# Nanobody variants against a cupin domain-containing protein from Streptomyces chartreusis

Target sequence: MCQTVFQPGTGLPLHSHNVEESVLILEGEATAEIAGEFFDLETGQATWVPAGVPHRLFNRGQGVMRIHWVYGGRDVTRTITATGETFEHLSTHDRGGAPTT

Starting nanobody, numbered sequentially along the chain: QVQLVESGGGLVQAGGSLRLSCAASGRTLSILAMGWFRQAPGKEREFVAAINLVTGTTYYADSVKGRFTISRDNAKNTVYLQMNSLKPEDTAVYYCAADSLGDDNLRSDDKEYWGQGTQVTVSS

Structure prediction before any mutation:
């Protein structure tokens, strides 16, 4: 199970993956940017992003934002939209640890 | 995308004060942090101050603590740098920067947007 916690006022740079991605908001609230559009999300809501589509999540709330995320394949890459640089998006398994809850 | 426009630079005598402004426009919903860097001739660009626009948390380089204050006006999408007790070594081009990461990362490599800079010259 893949989870990430965002502190208030934190987010990700705009990026895309070589596979699709689903994200469920487990706690708090989120702002999503998907294909240039902004969406407000609350706990229990989810996004689905096709492969290659630029997207990101922000925590503009005052509490933590906890998400569950799933990729639609393995050997996932992350491409930073601003630079075009592509990285292998490694799971915490490559570091011998469990995903953050 | 996001545009950052600095103002308020100029020539001032040592011990004096200046107030810099940086106005953000465009897709500002993505901006979680804003701050200031400076670059003197022949030197690397260095961090000065930053503020998280959500939490209000501020960060300062050791060289400016107690003399500089960063603040925000979220309604105007603007941050300010109040520079007091200015010294000749504060002479530099001051750049506004912004990012959507919002952490306390003070590295210039992580800033997504930059202004064109405003010159601050402190004479002795």
């Amino acid at each position: 199970m893949c989870q990430t916690v965002f502190q208030p006022g934190t987010g990700l740079p705009l990026h895309s993956h070589n596979v699709e991605e689903s994200v469920l908001i487990l706690e708090g609230e989120a702002t999503a940017e998907i294909a240039g559009e902004f969406f407000d999300l609350e706990t229990g809501q989810a996004t689905w992003v096709p492969a290659g589509v630029p997207h990101r999540l922000f925590n503009r709330g005052q509490g933590v934002m906890r998400i569950h995320w799933v990729y639609g394949g393995r050997d996932v890459t992350r491409t930073i939209t601003a630079t075009g640089e592509t990285f292998e998006h490694l799971s915490t398994h490559d570091r011998g640890g469990a995903p953050t809850t | 995308q996001v545009q950052l426009v600095e103002s308020g630079g100029g020539l001032v005598q040592a011990g004096g004060s200046l107030r810099l402004s940086c106005a953000a426009s465009g897709r500002t919903l993505s901006i979680l942090a804003m701050g200031w860097f400076r670059q003197a001739p022949g030197k690397e660009r260095e961090f000065v101050a930053a503020i998280n626009l959500v939490t209000g948390t501020t960060y300062y380089a050791d060289s400016v603590k107690g003399r500089f204050t960063i603040s925000r006006d979220n309604a105007k999408n603007t941050v300010y740098l109040q520079m007091n007790s200015l010294k000749p070594e504060d002479t530099a081009v001051y750049y506004c920067a912004a990012d959507s990461l919002g952490d306390d990362n003070l590295r210039s490599d992580d800033k997504e947007y930059w202004g064109q800079g405003t010159q601050v010259t402190v004479s002795s």

All structures and binding outcomes described here were computed, and none was measured in an experiment.

## N52D and D103Q

The first variant combined N52D in CDR2 with D103Q in CDR3 and brought a large predicted loss against the starting design. Binder N52 had hydrogen-bonded to the backbone of target G9, while D103 only grazed target T10. The variant could not be placed reliably on the target. Aspartate lacks asparagine's side-chain hydrogen-bond donor, which may have mattered, but neither edit was tried alone. The starting design remained the template for further edits.

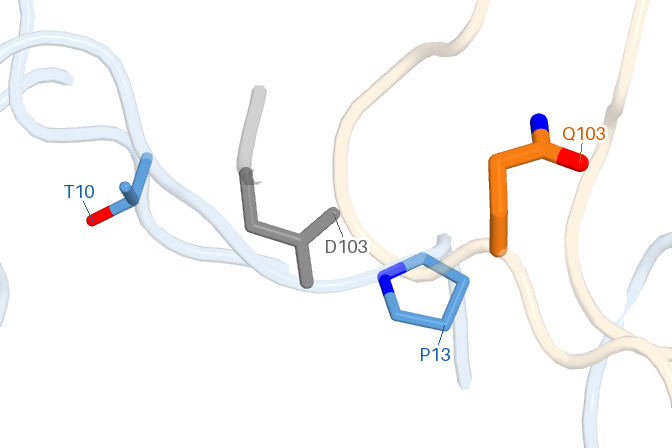
D103Q near target T10 and P13, with the variant laid onto the earlier pose, the old side chain in gray, the new one in orange and target residues in blue. Here and below, any dashes link polar atoms that lie close in one sampled model; the text follows the consensus of the predictions, so the two can differ.

## K111P

With K111P in CDR3, the modelled interface improved, and this variant became the template. Neither lysine nor proline kept in contact with the target. Elsewhere, binder S100 lost a hydrogen bond to target R56, and binder L101 lost both its backbone hydrogen bond with target G11 and its packing against L12. The contacts therefore did not explain the gain, although proline may have favored a useful loop shape.

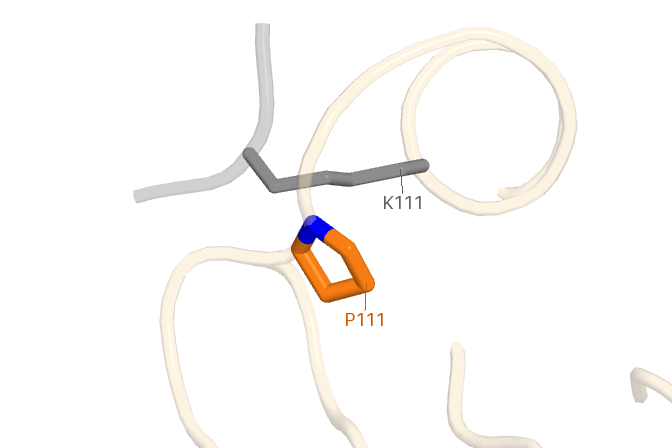
K111P, with no target residue close enough to be drawn.

## G102P

Placing a proline elsewhere in CDR3, G102P, gave a predicted loss and was set aside. Glycine and proline both made only glancing contact with target G9, so the contacts offered no explanation. Glycine can adopt backbone angles that proline cannot, and this part of the loop may have needed that freedom.

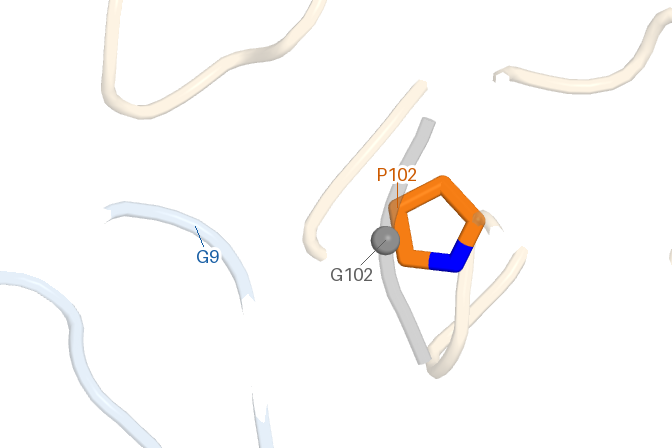
G102P beside target G9.

## L29F

The CDR1 edit L29F made the modelled interface deteriorate sharply, and the template kept its leucine. Leucine had rested against target F38, whereas phenylalanine reached T31 and R60 as well. At the same time, binder R27 lost its packing against target G36, and binder T55 lost contact with target P8. The larger ring may have shifted how this variant sat, adding local contacts at the expense of the wider fit.

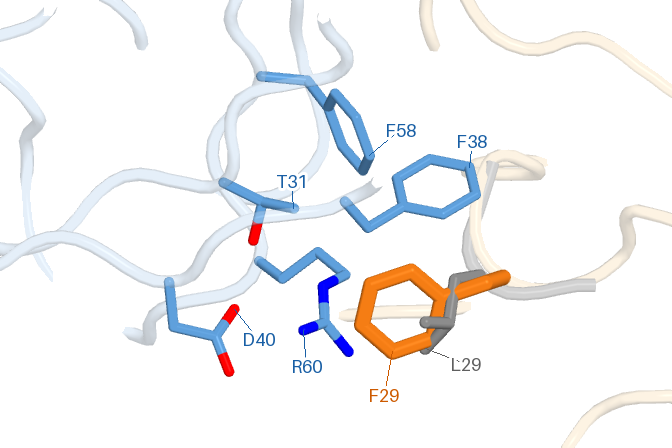
L29F among target T31, F38, D40, F58 and R60.

## L101G

A predicted loss followed L101G in CDR3, so the edit was dropped. The template's leucine had packed against target P13, while glycine merely brushed G9, T10 and G11 in the same target loop. Removing the side chain probably gave up useful nonpolar contact with the proline ring, and it may also have loosened CDR3.

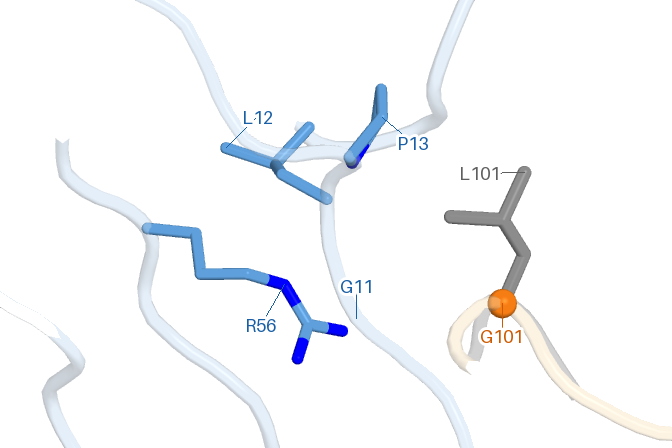
L101G with target G11, L12, P13 and R56.

## L32H

L32H in CDR1 produced a large predicted loss and was not kept. Leucine had lain against target G9, T10 and F58, linking a loop to an aromatic residue on a strand. With histidine, no dependable binding arrangement emerged. A flat, polar ring was probably a poor substitute for a branched hydrocarbon at this junction.

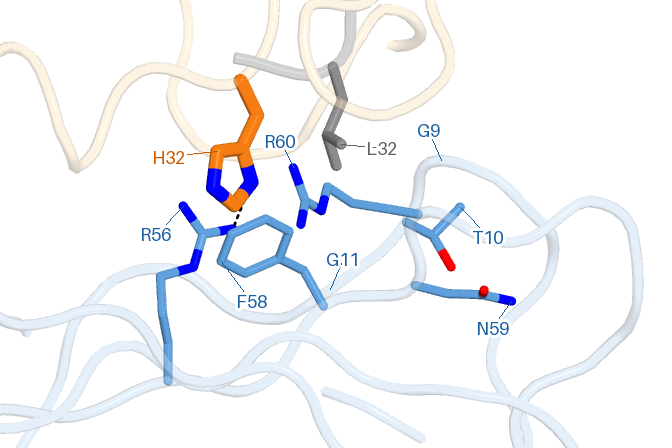
L32H with target G9, T10, G11, R56, F58, N59 and R60.

## L29F and S30I

Pairing L29F with S30I in CDR1 left the prediction essentially unchanged, and the template was retained. Binder F29 contacted target F38 and R60, where leucine had met only F38. Binder I30 preserved serine's contact with F38 but not its backbone hydrogen bond to target R56. Binder R27 also lost its hydrogen bond and packing with target G36.

Because L29F alone had fared much worse on the same template, S30I appeared to compensate for it, perhaps by letting the ring settle differently. Whether S30I would help by itself was not tested.

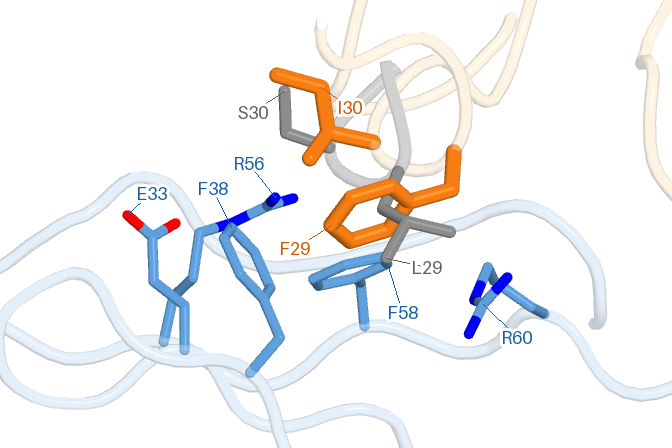
S30I and L29F with target E33, F38, R56, F58 and R60.

## S100H

The modelled interface deteriorated with S100H in CDR3, and serine stayed. Both residues hydrogen-bonded through their backbone to target R56, so no lost contact accounted for the result. One possibility was that the bulkier histidine fitted less comfortably beside the arginine.

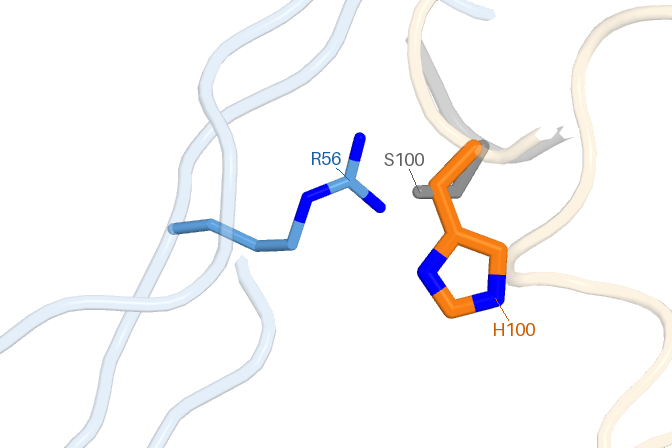
S100H beside target R56.

## L29I and N105K

Together, L29I in CDR1 and N105K in CDR3 yielded a predicted gain, and both entered the template. Isoleucine kept leucine's contact with target F38 and added R60, although binder R27 no longer packed against target G36. Binder position 105 had no persistent target contact as either asparagine or lysine.

A compact, branched side chain plausibly suited the surface formed by F38 and the hydrocarbon stem of R60. However, phenylalanine had also reached R60 without a gain, and N105K could have acted through charge or loop shape, so neither edit could be credited alone.

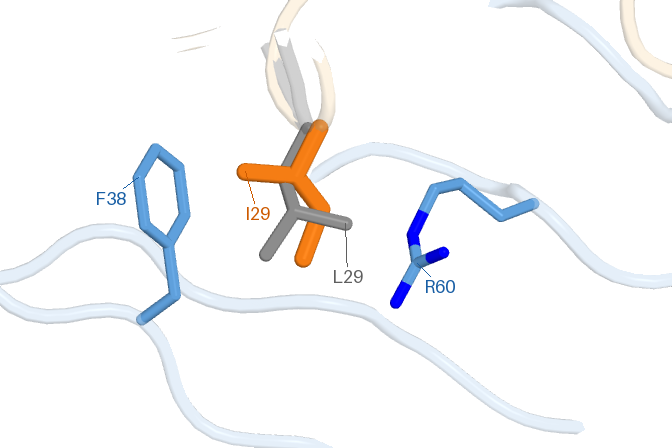
L29I with target F38 and R60.

## G102V

G102V in CDR3 resulted in a large predicted loss and was discarded. Glycine's light touch on target G9 disappeared, valine found no stable contact, and binder N52 lost its hydrogen bond to the G9 backbone. Proline and valine both restrict the backbone, and their results together suggested that this position needed glycine's flexibility or small size.

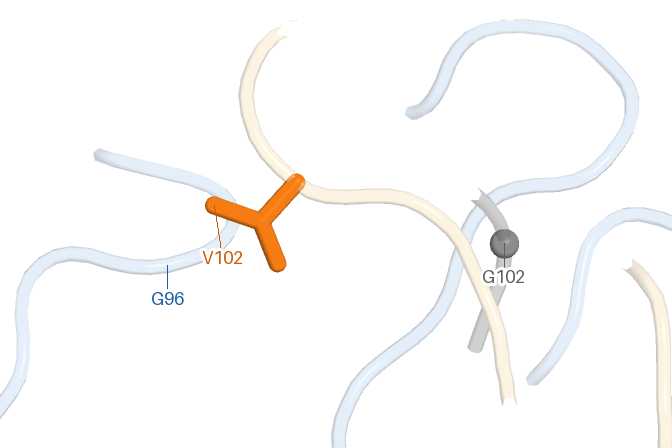
G102V with target G96, showing the old binder laid onto the new pose.

## L101M

The modelled interface improved when CDR3 took the edit L101M, which was carried forward. In the template at this stage, leucine contacted target L12 and P13. Methionine kept both contacts, added packing against target G11 and restored the backbone-to-backbone hydrogen bond with G11 seen in the starting design. Its flexible, unbranched side chain may have followed the target loop closely enough to let the two backbones pair.

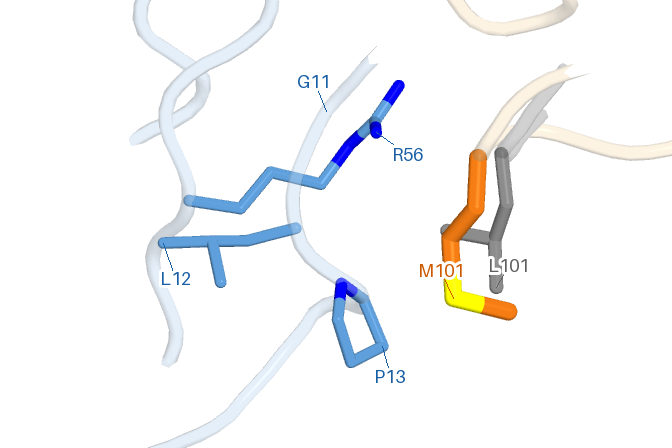
L101M with target G11, L12, P13 and R56.

## S30L and V54F

Combining S30L in CDR1 with V54F in CDR2 led to a large predicted loss, and neither edit was adopted. Binder S30 had touched target F38 and hydrogen-bonded through its backbone to R56. Binder V54 had nestled against target P8, G9 and R60, with a backbone hydrogen bond to Q62. The variant had no trustworthy placement. Both edits added bulk at existing contacts, making crowding plausible, but their effects could not be separated.

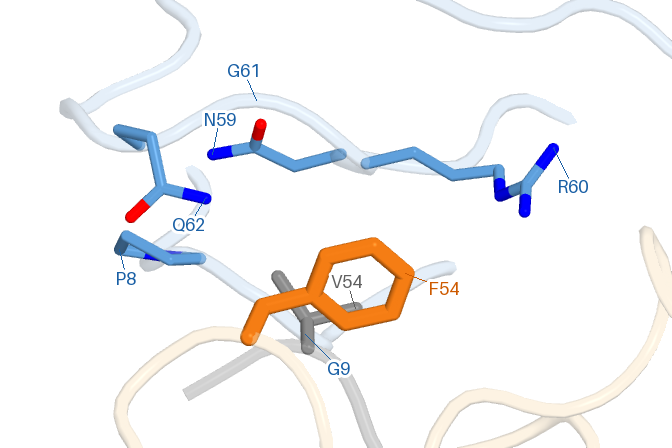
V54F with target P8, G9, N59, R60, G61 and Q62.

## M101F

With M101F in CDR3, the modelled interface deteriorated severely, so methionine remained. Phenylalanine held on to target P13 alone, losing the packing against G11 and L12 and the backbone hydrogen bond with G11. Hydrophobic character was apparently not enough here. The rigid ring probably could not lie along the target loop as the aliphatic side chains had.

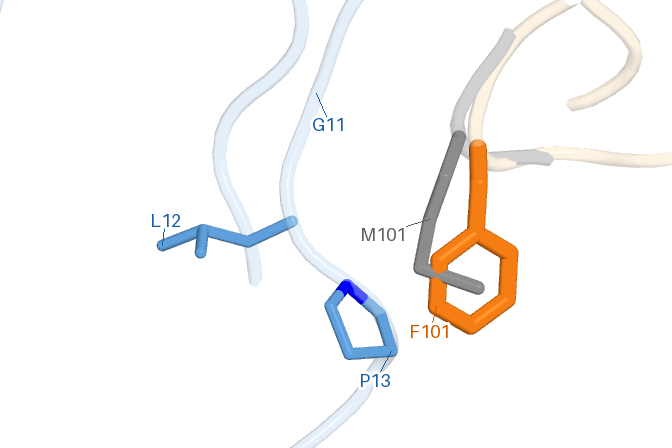
M101F beside target G11, L12 and P13.

## L32Y

A large predicted loss came with L32Y in CDR1, leaving the template unchanged. Leucine had contacted target G9, T10 and F58, whereas the tyrosine variant's position was too uncertain for contacts to be assigned. Along with the histidine result, this suggested that rings bearing polar groups did not suit the site, whether because of shape or polarity.

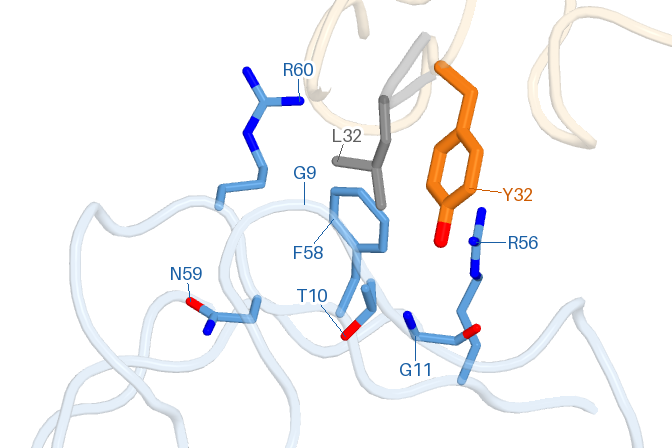
L32Y among target G9, T10, G11, R56, F58, N59 and R60.

## L32A and S100G

Trimming two side chains, with L32A in CDR1 and S100G in CDR3, caused a large predicted loss, and the pair was rejected. The template had used L32 against target G9, T10 and F58, and the S100 backbone to bond with target R56. No reliable complex was obtained for the variant. Alanine may have been too short to replace leucine's packing, and glycine may have made CDR3 too mobile, but neither edit was isolated.

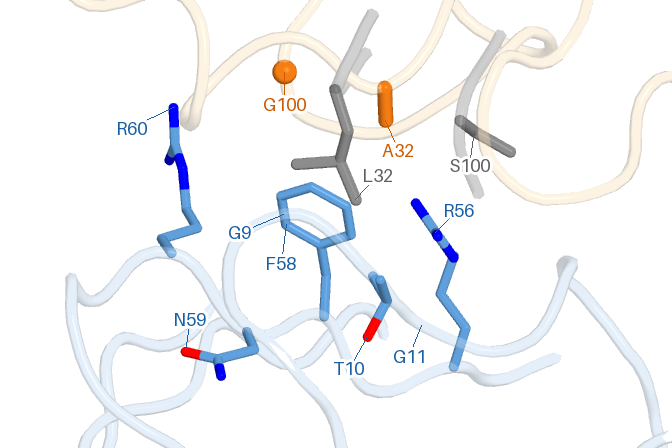
L32A and S100G with target G9, T10, G11, R56, F58, N59 and R60.

## S100K

S100K in CDR3 made the modelled interface deteriorate greatly and was not retained. Lysine preserved the backbone hydrogen bond to target R56 and added packing against it, but also brought a positive charge close to that arginine. Binder M101 meanwhile lost contact with target L12. Bulk may have hurt both histidine and lysine here, with charge repulsion a likely reason for lysine's greater loss.

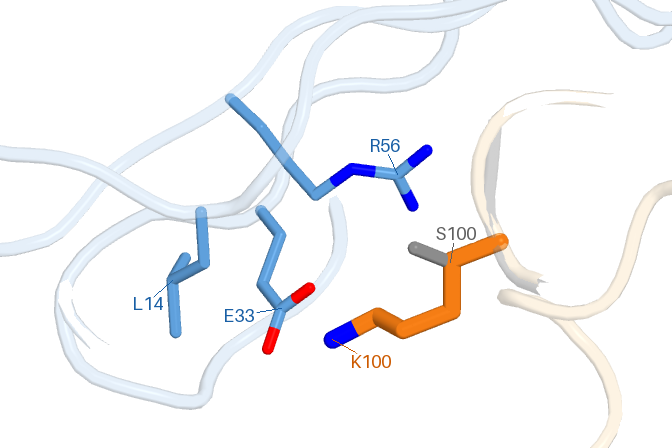
S100K with target L14, E33 and R56.

## R27Y

The CDR1 edit R27Y gave a predicted loss, and the template kept its arginine. Binder R27 had formed a salt bridge with target E33, hydrogen-bonded to the G36 backbone and leaned against F38. Tyrosine only skimmed G36 and F38. Losing the charge pair and arginine's long, flexible reach probably outweighed anything a ring could offer beside F38.

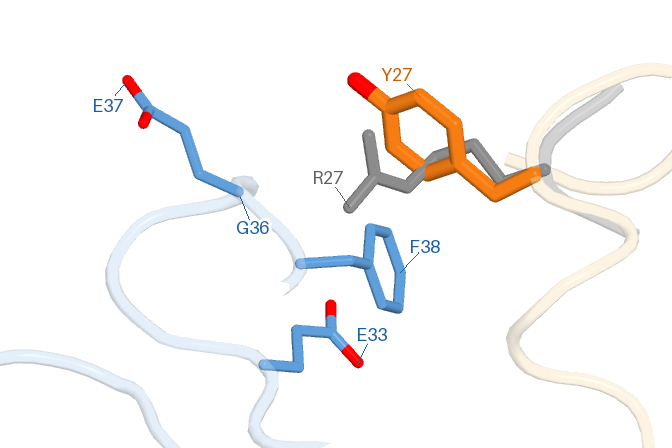
R27Y with target E33, G36, E37 and F38.

## The final design

The best design carried L29I, L101M, N105K and K111P. It showed a large predicted gain over the starting nanobody, and its interface was modelled with confidence.

Final sequence: QVQLVESGGGLVQAGGSLRLSCAASGRTISILAMGWFRQAPGKEREFVAAINLVTGTTYYADSVKGRFTISRDNAKNTVYLQMNSLKPEDTAVYYCAADSMGDDKLRSDDPEYWGQGTQVTVSS

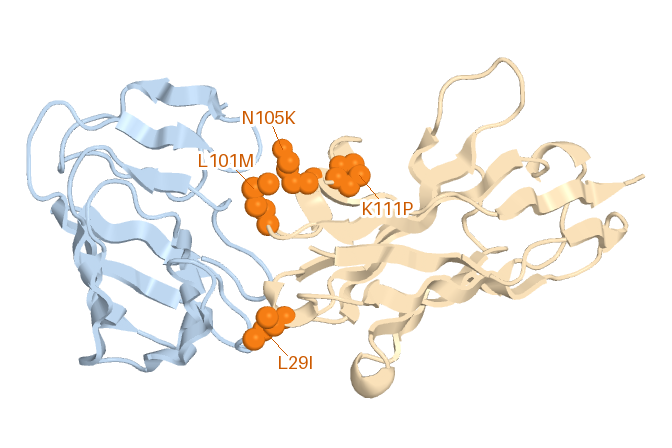
The whole final complex, with the target in pale blue, the binder in pale orange and side chains that differ from the start as orange spheres.

## What the predictions favored for this target

Around target F38 and F58, the predictions favored aliphatic packing from CDR1 alongside a charge pair. Binder R27 supplied the positive partner for target E33, I29 lay against F38 and R60, and S30 contacted F38 and R56. Binder L32 bridged target F58 to G9 and T10, and every variant that replaced it lacked a reliable binding arrangement.

Along the target loop from P8 to P13, the favored design combined backbone hydrogen bonds with modestly sized or flexible side chains. Binder N52 bonded to target G9, while binder V54 and T55 packed nearby, although none of the three was edited alone. At binder position 101, methionine did better than leucine, whereas glycine and phenylalanine brought predicted losses. Its neighbors were best left small, with neutral serine at 100 facing target R56 and glycine at 102. Away from the contacts, binder P111 helped for uncertain reasons, and K105 was supported only in combination with I29.

The predictions argued against polar rings at binder position 32, bulk or positive charge at 100, phenylalanine at 101 and backbone-restricting residues at 102. They also disfavored enlarging 30 and 54 together, and tolerated phenylalanine at 29 only alongside I30. Overall, they favored a close fit to the target loop and compatible charges over larger side chains that simply touched more of the target.